This site asks a binder to cover a hydrophobic patch of leucine, isoleucine, proline and methionine while also accommodating the polar groups around it, including an exposed loop backbone and a glutamate. The patch belongs to a thiamine-binding protein domain-containing protein, and the sequence used may represent just one domain of it.

Target sequence: MPSFRATIQITGLRPGHAPEEVMDMAVAAVGASHVVEANQLDIVAGIPRITVRFMVVASEYDAENQFARNAAVSMAHGVNMVATTGALRTFRRSAGKWLTV

The binder was an antibody Fv, which started as: VH: EVKLVESGPELKKPGETVKISCKASGFDITDHAINWVKQAPGKGLKWMGWIVDSKSKTTYADDFKGRFAFSLETSASTAYLQINNLKNEDTATYFCARDKNDFGAMDYWGQGTTLTVSS VL: DIVMTQAPATLSVTPGDRVSLSCRASQSVYSFLYWYQQKSHESPRLLLKYGSQRLSGIPSRFSGSGSGSDFTLTINSVEPEDVGMYYCQNGFSTPFTFGGGTKLEIK

Folding the sequences together gives this model.
């Protein structure tokens, strides 16, 4: 099964929410359709960023990439319930590297 | 200019009730969580909880469930802390603090309200 | 609840000294760790967010490092005005617990 990462910048919390809730929403949104392998929350250039690593069921290359992009969009929707967001990116694991898709 | 101004010092006896106010200016109180923090004499800071104007949603740390109540009067831009059935261990300075919308850091604090509870 | 442990309890230093204050969390707070300064008879003041990012107006002698569960506040050259209490705080999940504090004093 090919492996992907979805990353999203978090620009603020809606009042009454904590960073833990944002991570939980992100993981749950991707996990509804795909196997989540790992997650991370870090500060990149002064901006918090969530990364969710997940697997997509093997099929055609372009179809796999589209499932991953759809999972990233679902992650963004879930996160937006508790936070405001910035850049959303999706990467495919290929030959030991992460390629933008 | 963002400011939080708390009510003046209180001297109380065990069993009484106190209500401490925290008036906000320079920002819309409905866009932030208002935190309450206790500091007993000579002791460190203890997070009590927060209140959000979204239907007055409150969260209390476990040690402050029961006798402690947060409220908001949005028309007056004022947060309140009420402590019922006062005990000697409630003797402390109580701070209100605004969270920062970038992940809950408390960037502005009131000057603190000193409460003395003695028999 | 995440327990925040600060060490040492007290630092007695000479102006100009480089000092380091330790903060450990009982579980990962990732980078969501905040540092506050409280001078005698004053309200706390936010110094650093995300473990290392200085707020506007904070002198450059204050710096922070660490992530996960181990954090350090460093004051490169202590000034007499730096006397006070220093607290770390979990900012990842409620309750947003504080450490016990480190007192900085001048010999």
């Amino acid at each position: 099964m090919p492996s992907f990462r979805a990353t999203i910048q978090i620009t603020g919390l809606r009042p009454g929410h904590a960073p833990e809730e944002v991570m939980d929403m992100a993981v749950a949104a991707v996990g509804a359709s795909h196997v989540v392998e790992a997650n991370q929350l870090d500060i990149v250039a002064g901006i918090p960023r969530i990364t969710v690593r997940f697997m997509v069921v093997a099929s055609e290359y372009d179809a796999e990439n589209q499932f991953a992009r759809n999972a990233a969009v679902s992650m963004a929707h879930g996160v937006n319930m508790v936070a405001t967001t910035g850049a959303l990116r999706t990467f495919r694991r290929s030959a030991g590297k992460w390629l933008t898709v | 200019e963002v400011k939080l101004v708390e009510s003046g010092p209180e001297l109380k006896k065990p069993g009484e009730t106190v209500k401490i106010s925290c008036k906000a200016s320079g920002f819309d109180i409905t866009d932030h969580a208002i935190n309450w923090v206790k500091q007993a004499p000579g002791k460190g800071l203890k997070w009590m909880g927060w209140i959000v104007d979204s239907k007055s949603k409150t969260t209390y740390a476990d040690d402050f469930k029961g006798r402690f109540a947060f409220s908001l009067e949005t028309s007056a831009s004022t947060a309140y802390l009420q402590i019922n059935n006062l005990k000697n261990e409630d003797t402390a300075t109580y701070f209100c603090a605004r969270d920062k919308n970038d992940f809950g850091a408390m960037d502005y604090w009131g000057q603190g309200t000193t409460l003395t509870v003695s028999s | 609840d995440i327990v925040m442990t600060q060490a040492p309890a007290t630092l007695s230093v000479t102006p100009g000294d480089r000092v380091s204050l330790s903060c450990r969390a009982s579980q990962s707070v990732y980078s969501f760790l905040y540092w506050y300064q409280q001078k005698s008879h004053e309200s706390p003041r936010l110094l650093l967010k995300y473990g290392s990012q200085r707020l506007s107006g904070i002198p450059s002698r204050f710096s922070g490092s660490g992530s996960g569960s181990d954090f350090t506040l460093t004051i490169n050259s202590v000034e007499p005005e730096d006397v006070g209490m220093y607290y770390c705080q979990n900012g990842f999940s409620t309750p947003f617990t504080f450490g016990g504090g480190t007192k900085l004093e001048i010999k």

All structures and outcomes described here were predicted by a model, and none came from an experiment. Binder residues carry H: for the heavy chain or L: for the light chain, and target residues have no prefix. Numbering runs sequentially along each chain rather than following an antibody scheme.

In the starting model, H:Phe103 of CDR-H3 lay among Ile10, Leu13, Pro19 and Pro48, while CDR-H2 met the loop from Pro15 to His17. The light chain covered Ala18, the helix residues Pro19, Glu20 and Met23, and the strand residues Leu41, Ile43 and Pro48. Each trial was built on the best design so far, called the parent, and compared with it.

## Trial 1: L:Tyr30

Mutating L:Tyr30 to Trp left predicted binding about the same. In CDR-L1, the tyrosine had rested against Met23 and Leu41, and the larger indole kept both while also reaching Gln40. The extra reach brought no clear benefit, so the starting design remained the parent.

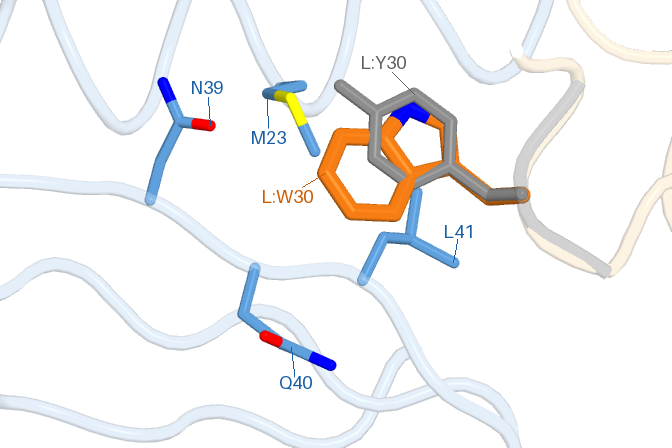
L:Tyr30 to Trp beside Met23, Asn39, Gln40 and Leu41, with the old side chain in gray, the new one in orange and target residues in blue. Throughout, dashed lines are the polar contacts of just the one model drawn; the discussion ignores those that don't recur across predictions.

## Trial 2: H:Asn101 and L:Phe32

H:Asn101 to Met, together with L:Phe32 to Arg, ranked far worse. In the parent, H:Asn101 in CDR-H3 formed a backbone-to-backbone hydrogen bond with Leu13, and L:Phe32 in CDR-L1 covered Pro19, Leu41 and Pro48. The variant could not be placed reliably, leaving its contacts unknown. Burying a charged arginine against those nonpolar residues was a plausible cost, although the methionine may also have contributed. Neither mutation was kept.

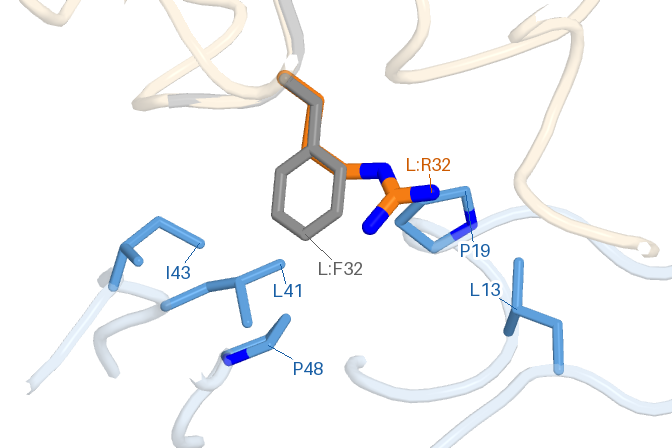
L:Phe32 to Arg, overlaid on the parent's pose near Leu13, Pro19, Leu41, Ile43 and Pro48.

## Trial 3: L:Phe32

With L:Phe32 changed to Ile, the modelled interaction got stronger. Isoleucine stayed against Pro19 and Leu41 but no longer reached Pro48. Meanwhile, H:Phe103 gained contact with Leu41, and L:Tyr30 with Gln40. A smaller hydrophobic side chain may have let its neighbours settle more closely onto the target. L:Ile32 was carried forward.

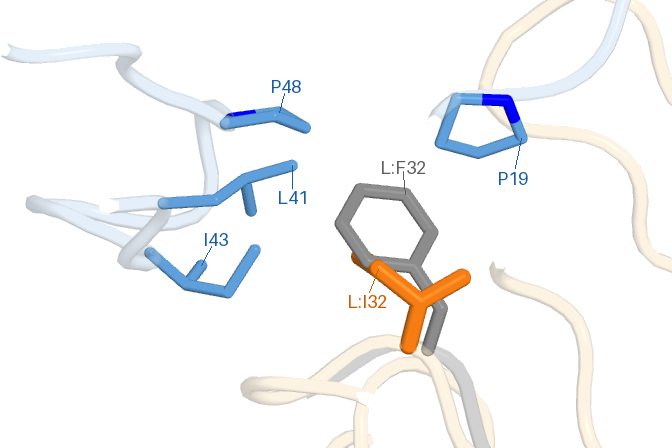
L:Phe32 to Ile, with Pro19, Leu41, Ile43 and Pro48.

## Trial 4: L:Tyr50

The mutation of L:Tyr50 to Thr made predicted binding much weaker. This CDR-L2 ring had lain across Ile43 and Pro48, and no dependable pose emerged without it. Threonine was probably too short to cover the same nonpolar surface. The parent kept its tyrosine.

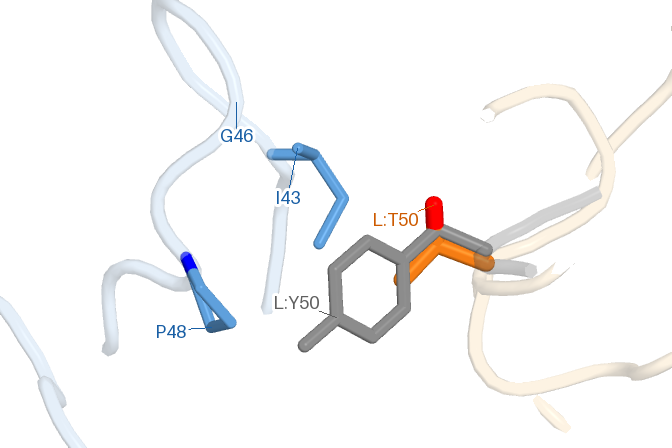
L:Tyr50 to Thr, superimposed on the parent's pose beside Ile43, Gly46 and Pro48.

## Trial 5: H:Ala33

Changing H:Ala33 to Thr gave a design that ranked far worse. The CDR-H1 alanine had only grazed Pro15 and Gly16, and threonine made no consistent target contact. Elsewhere, H:Trp50 traded Gly16 for Ala18, L:Thr94 gained hydrogen bonding to Glu20, and L:Phe92 lost its packing against Pro19 and Glu20. Changes across both chains suggested that the added bulk had shifted how the Fv sat on the target. Alanine was retained.

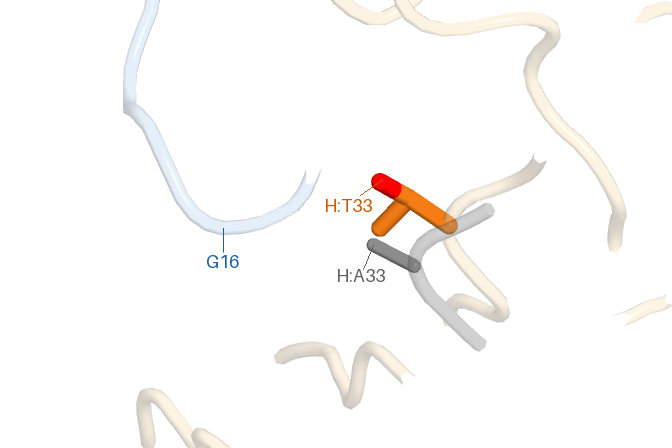
H:Ala33 to Thr, shown with Gly16.

## Trial 6: H:Phe103

When H:Phe103 was mutated to Ile, the modelled interaction became much weaker. The phenyl ring had bridged Ile10, Leu13, Pro19, Leu41 and Pro48 at the centre of the patch, whereas the variant had no trustworthy placement. Hydrophobicity alone seemed insufficient here, probably because isoleucine lacked the ring's reach and broad face. The mutation was dropped.

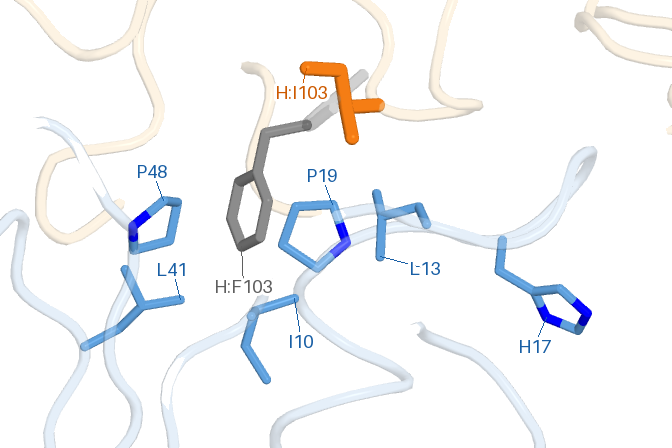
H:Phe103 to Ile, laid over the parent's pose among Ile10, Leu13, His17, Pro19, Leu41 and Pro48.

## Trial 7: H:Phe103 and L:Phe92

Pairing H:Phe103 to Thr with L:Phe92 to Tyr left predicted binding far weaker. In CDR-L3, L:Phe92 had touched Pro19, Glu20 and Leu41, with a main-chain hydrogen bond to the Glu20 backbone. The variant's pose was too uncertain to read new contacts from. Given trial 6, removing the central H:Phe103 ring was the likelier cause, but the tyrosine's own effect was not isolated. The parent was unchanged.

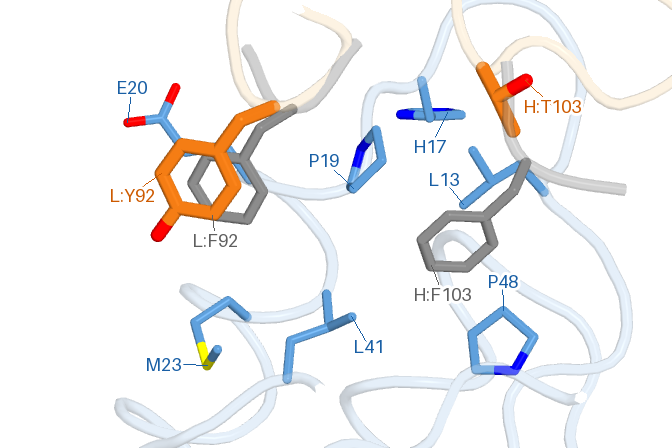
H:Phe103 to Thr and L:Phe92 to Tyr, overlaid on the parent's pose with Leu13, Pro19, Glu20, Met23, Leu41 and Pro48.

## Trial 8: H:His32 and L:Tyr30

The combination of H:His32 to Tyr and L:Tyr30 to Gly ranked far worse. L:Tyr30 had contacted Met23, Gln40 and Leu41 and hydrogen-bonded to Asn39, while glycine merely brushed Leu41. In CDR-H1, the faint contact of H:His32 with Pro15 gave way to no persistent contact.

H:Phe103 also lost Leu41, L:Phe92 lost Pro19, and H:Trp50 moved from Gly16 to Ala18, although H:Asn101 gained packing with Leu13 and L:Ile32 with Ile43. Glycine may have loosened CDR-L1, or the new tyrosine may have disturbed CDR-H1. Both mutations were discarded.

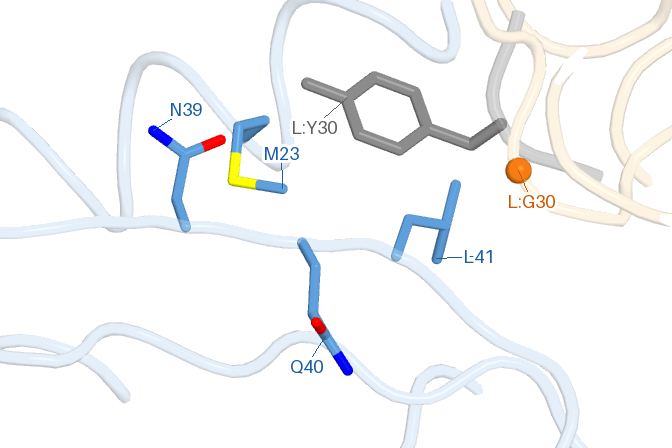
L:Tyr30 to Gly, with Met23, Asn39, Gln40 and Leu41.

## Trial 9: L:Tyr30

L:Tyr30 to Asn made little difference to the ranking. Asparagine gave up Met23, Asn39 and Gln40, but stayed against Leu41 and hydrogen-bonded to its backbone. L:Gln53 gained a hydrogen bond to the Gly46 backbone, L:Ile32 reached Ile43, and H:Trp50 reached Ala18. In exchange, H:Phe103 lost Leu41, and L:Phe92 lost Pro19 and its backbone bond to Glu20.

These changes appeared to balance, suggesting that an aromatic ring was not essential at this position. The parent stayed as it was.

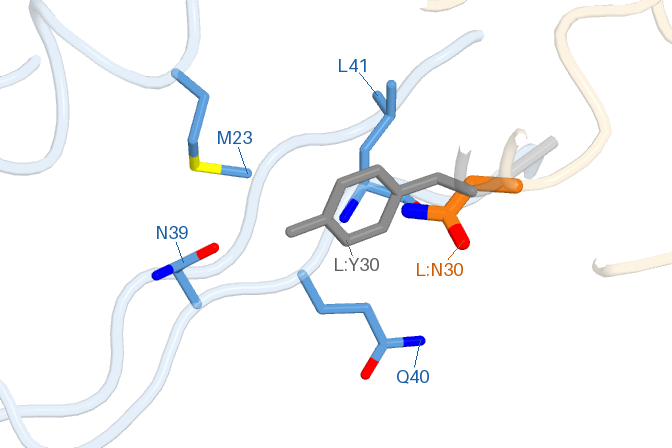
L:Tyr30 to Asn, alongside Met23, Asn39, Gln40 and Leu41.

## Trial 10: L:Ile32

After the mutation of L:Ile32 to Leu, predicted binding was much weaker. Leucine met Pro19 and Leu41 just as isoleucine had, but H:Phe103 lost the Leu41 contact gained in trial 3. Moving the branch one carbon further from the backbone may have spoiled the fit between neighbours, though the contacts did not fully explain so large an effect. L:Ile32 stayed.

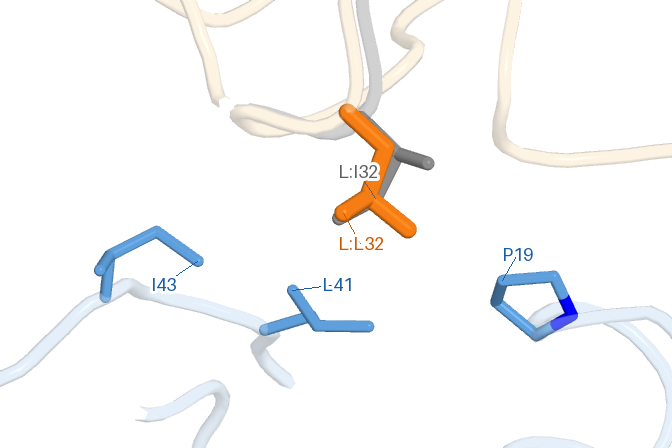
L:Ile32 to Leu, near Pro19, Leu41 and Ile43.

## Trial 11: L:Phe92

Mutating L:Phe92 to Trp strengthened the modelled interaction. Tryptophan preserved the contacts with Pro19, Glu20 and Leu41, along with the backbone hydrogen bond to Glu20, and extended to Met23. The indole probably buried more of the helix's nonpolar surface without disturbing the existing fit. This design, with L:Ile32 and L:Trp92, became the parent.

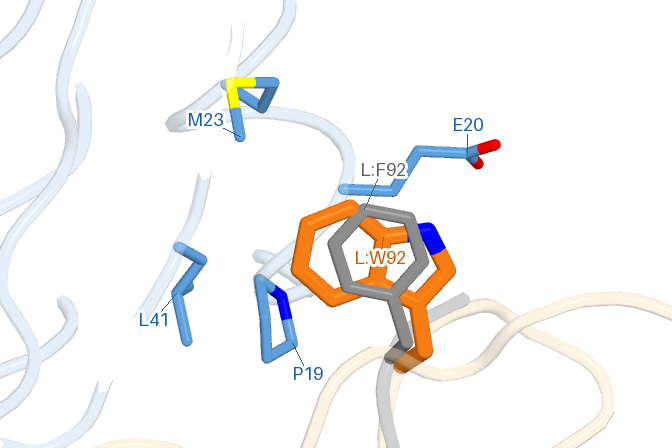
L:Phe92 to Trp, with Pro19, Glu20, Met23 and Leu41.

## Trial 12: H:Asp102

The H:Asp102 to Gln variant ranked worse. The CDR-H3 aspartate had only skimmed Thr11 and Gly12, whereas glutamine lay against Leu13 and hydrogen-bonded to the backbones of Leu13, Arg14 and Gly16. However, H:Asn101 lost its backbone bond to Leu13, and L:Trp92 lost Leu41. New hydrogen bonds largely replace bonds to water, so they may not have repaid the interactions they displaced. Aspartate was kept.

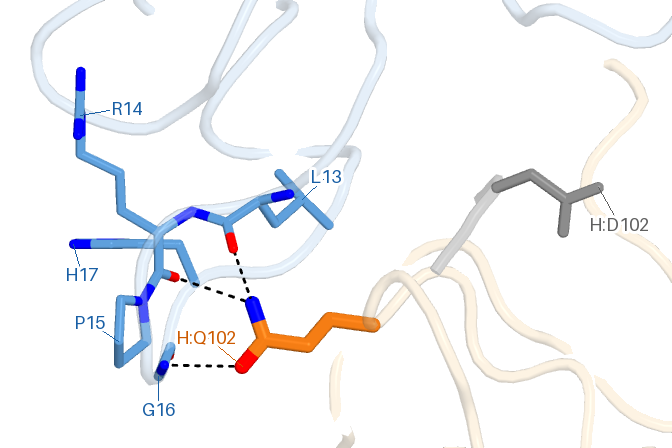
H:Asp102 to Gln, with the parent laid onto the variant's pose beside Leu13, Arg14, Pro15, Gly16 and His17.

## Trial 13: L:Tyr30 and L:Tyr50

Together, L:Tyr30 to Trp and L:Tyr50 to Phe made predicted binding stronger. L:Trp30 covered Met23, Gln40 and Leu41 without the tyrosine's hydrogen bond to Asn39, and L:Phe50 remained against Ile43 and Pro48.

Removing the hydroxyl from L:Tyr50 may have suited its nonpolar partners. Alternatively, L:Trp30, neutral in trial 1, may have become useful alongside L:Ile32 and L:Trp92. The contacts did not settle which mattered, and neither mutation was tried alone in this parent. Both were carried forward.

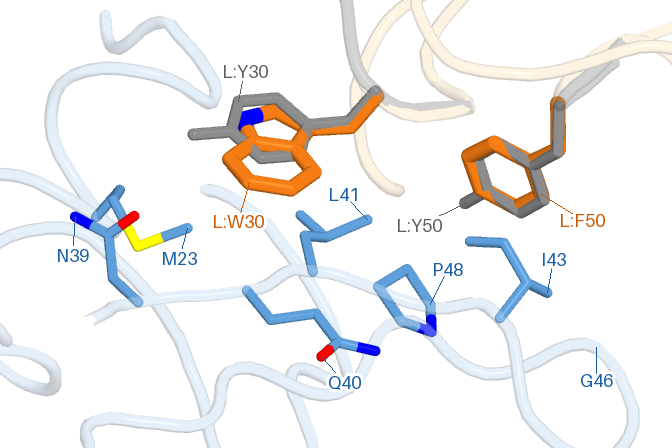
L:Tyr30 to Trp and L:Tyr50 to Phe, with Met23, Asn39, Gln40, Leu41, Ile43, Gly46 and Pro48.

## Trial 14: L:Phe96

With L:Phe96 mutated to Tyr, the modelled interaction was essentially unchanged. Either ring at this CDR-L3 position rested on Ala18, and the added hydroxyl found no new partner on the target. Phenylalanine remained in the parent.

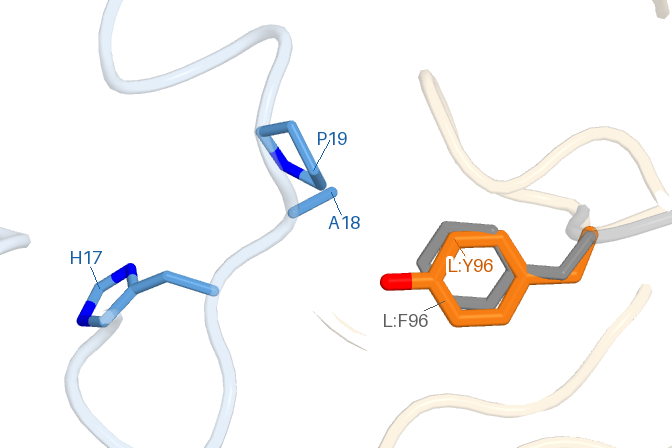
L:Phe96 to Tyr, beside His17, Ala18 and Pro19.

## Trial 15: L:Ser93 and L:Phe96

L:Ser93 to Asn combined with L:Phe96 to Leu weakened predicted binding greatly. Within CDR-L3, asparagine kept the serine's contact with Glu20, but leucine lost Ala18 and found no stable replacement. L:Trp30 also came away from Met23. Loss of the ring over Ala18 was a reasonable explanation, although a cost from asparagine could not be excluded. Neither mutation was adopted.

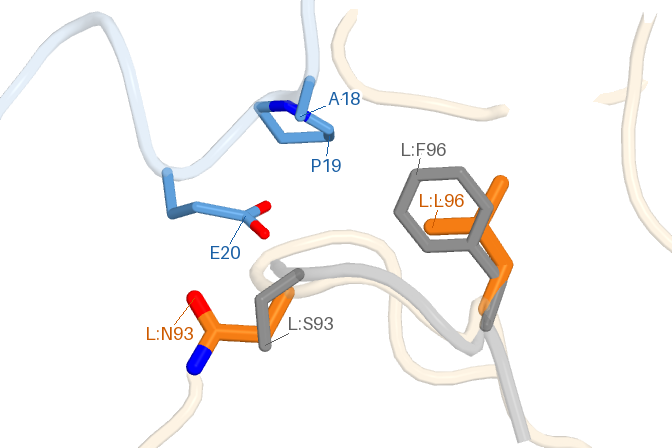
L:Ser93 to Asn and L:Phe96 to Leu, with Ala18, Pro19 and Glu20.

## Trial 16: H:His32

Changing H:His32 to Trp made the design rank worse. Histidine had made glancing contact with Pro15, while tryptophan did not consistently engage the target. The backbone bond between H:Asn101 and Leu13 also disappeared, suggesting that the bulky ring had nudged CDR-H3. Histidine was retained.

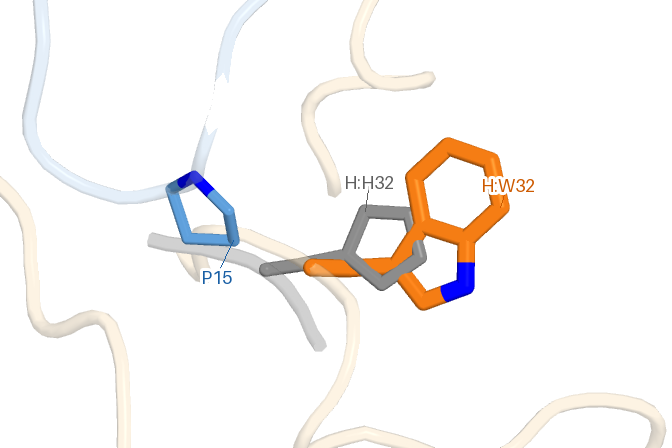
H:His32 to Trp, shown with Pro15.

## The final design and what the target favored

The best design came from trial 13 and ranked far better than the start, with a confidently predicted interface. It carried L:Tyr30 to Trp, L:Phe32 to Ile, L:Tyr50 to Phe and L:Phe92 to Trp, with the heavy chain unchanged.

Final sequence: VH: EVKLVESGPELKKPGETVKISCKASGFDITDHAINWVKQAPGKGLKWMGWIVDSKSKTTYADDFKGRFAFSLETSASTAYLQINNLKNEDTATYFCARDKNDFGAMDYWGQGTTLTVSS VL: DIVMTQAPATLSVTPGDRVSLSCRASQSVWSILYWYQQKSHESPRLLLKFGSQRLSGIPSRFSGSGSGSDFTLTINSVEPEDVGMYYCQNGWSTPFTFGGGTKLEIK

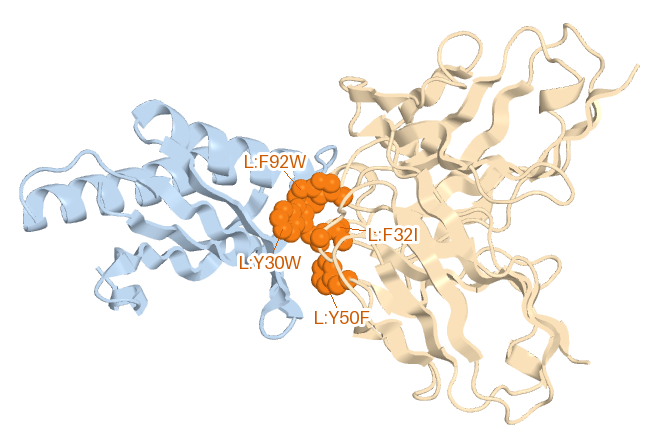
The whole final complex, with the target in pale blue, the binder in pale orange and side chains that differ from the start as orange spheres.

The predictions favored closely fitted hydrophobic side chains around Pro19 and Leu41: phenylalanine at H:103 in the centre, isoleucine at L:32 beside it, and tryptophan at L:92 extending to Met23. They also favored an aromatic ring at L:50 over Ile43 and Pro48, and probably one at L:96 over Ala18. L:30 was more permissive, with tyrosine, tryptophan and asparagine comparable in single mutations. Tryptophan there was part of a gain only when introduced with L:Phe50.

The predictions argued against replacing the rings at H:103 or L:50 with shorter side chains, treating leucine as equivalent to isoleucine at L:32, or adding bulk at H:32 and H:33. Arginine at L:32, glycine at L:30 and leucine at L:96 were also suspect, although each was tried only in a pair. At the polar rim, the predictions favored preserving the backbone hydrogen bond between H:Asn101 and Leu13 over gaining new hydrogen bonds at its expense.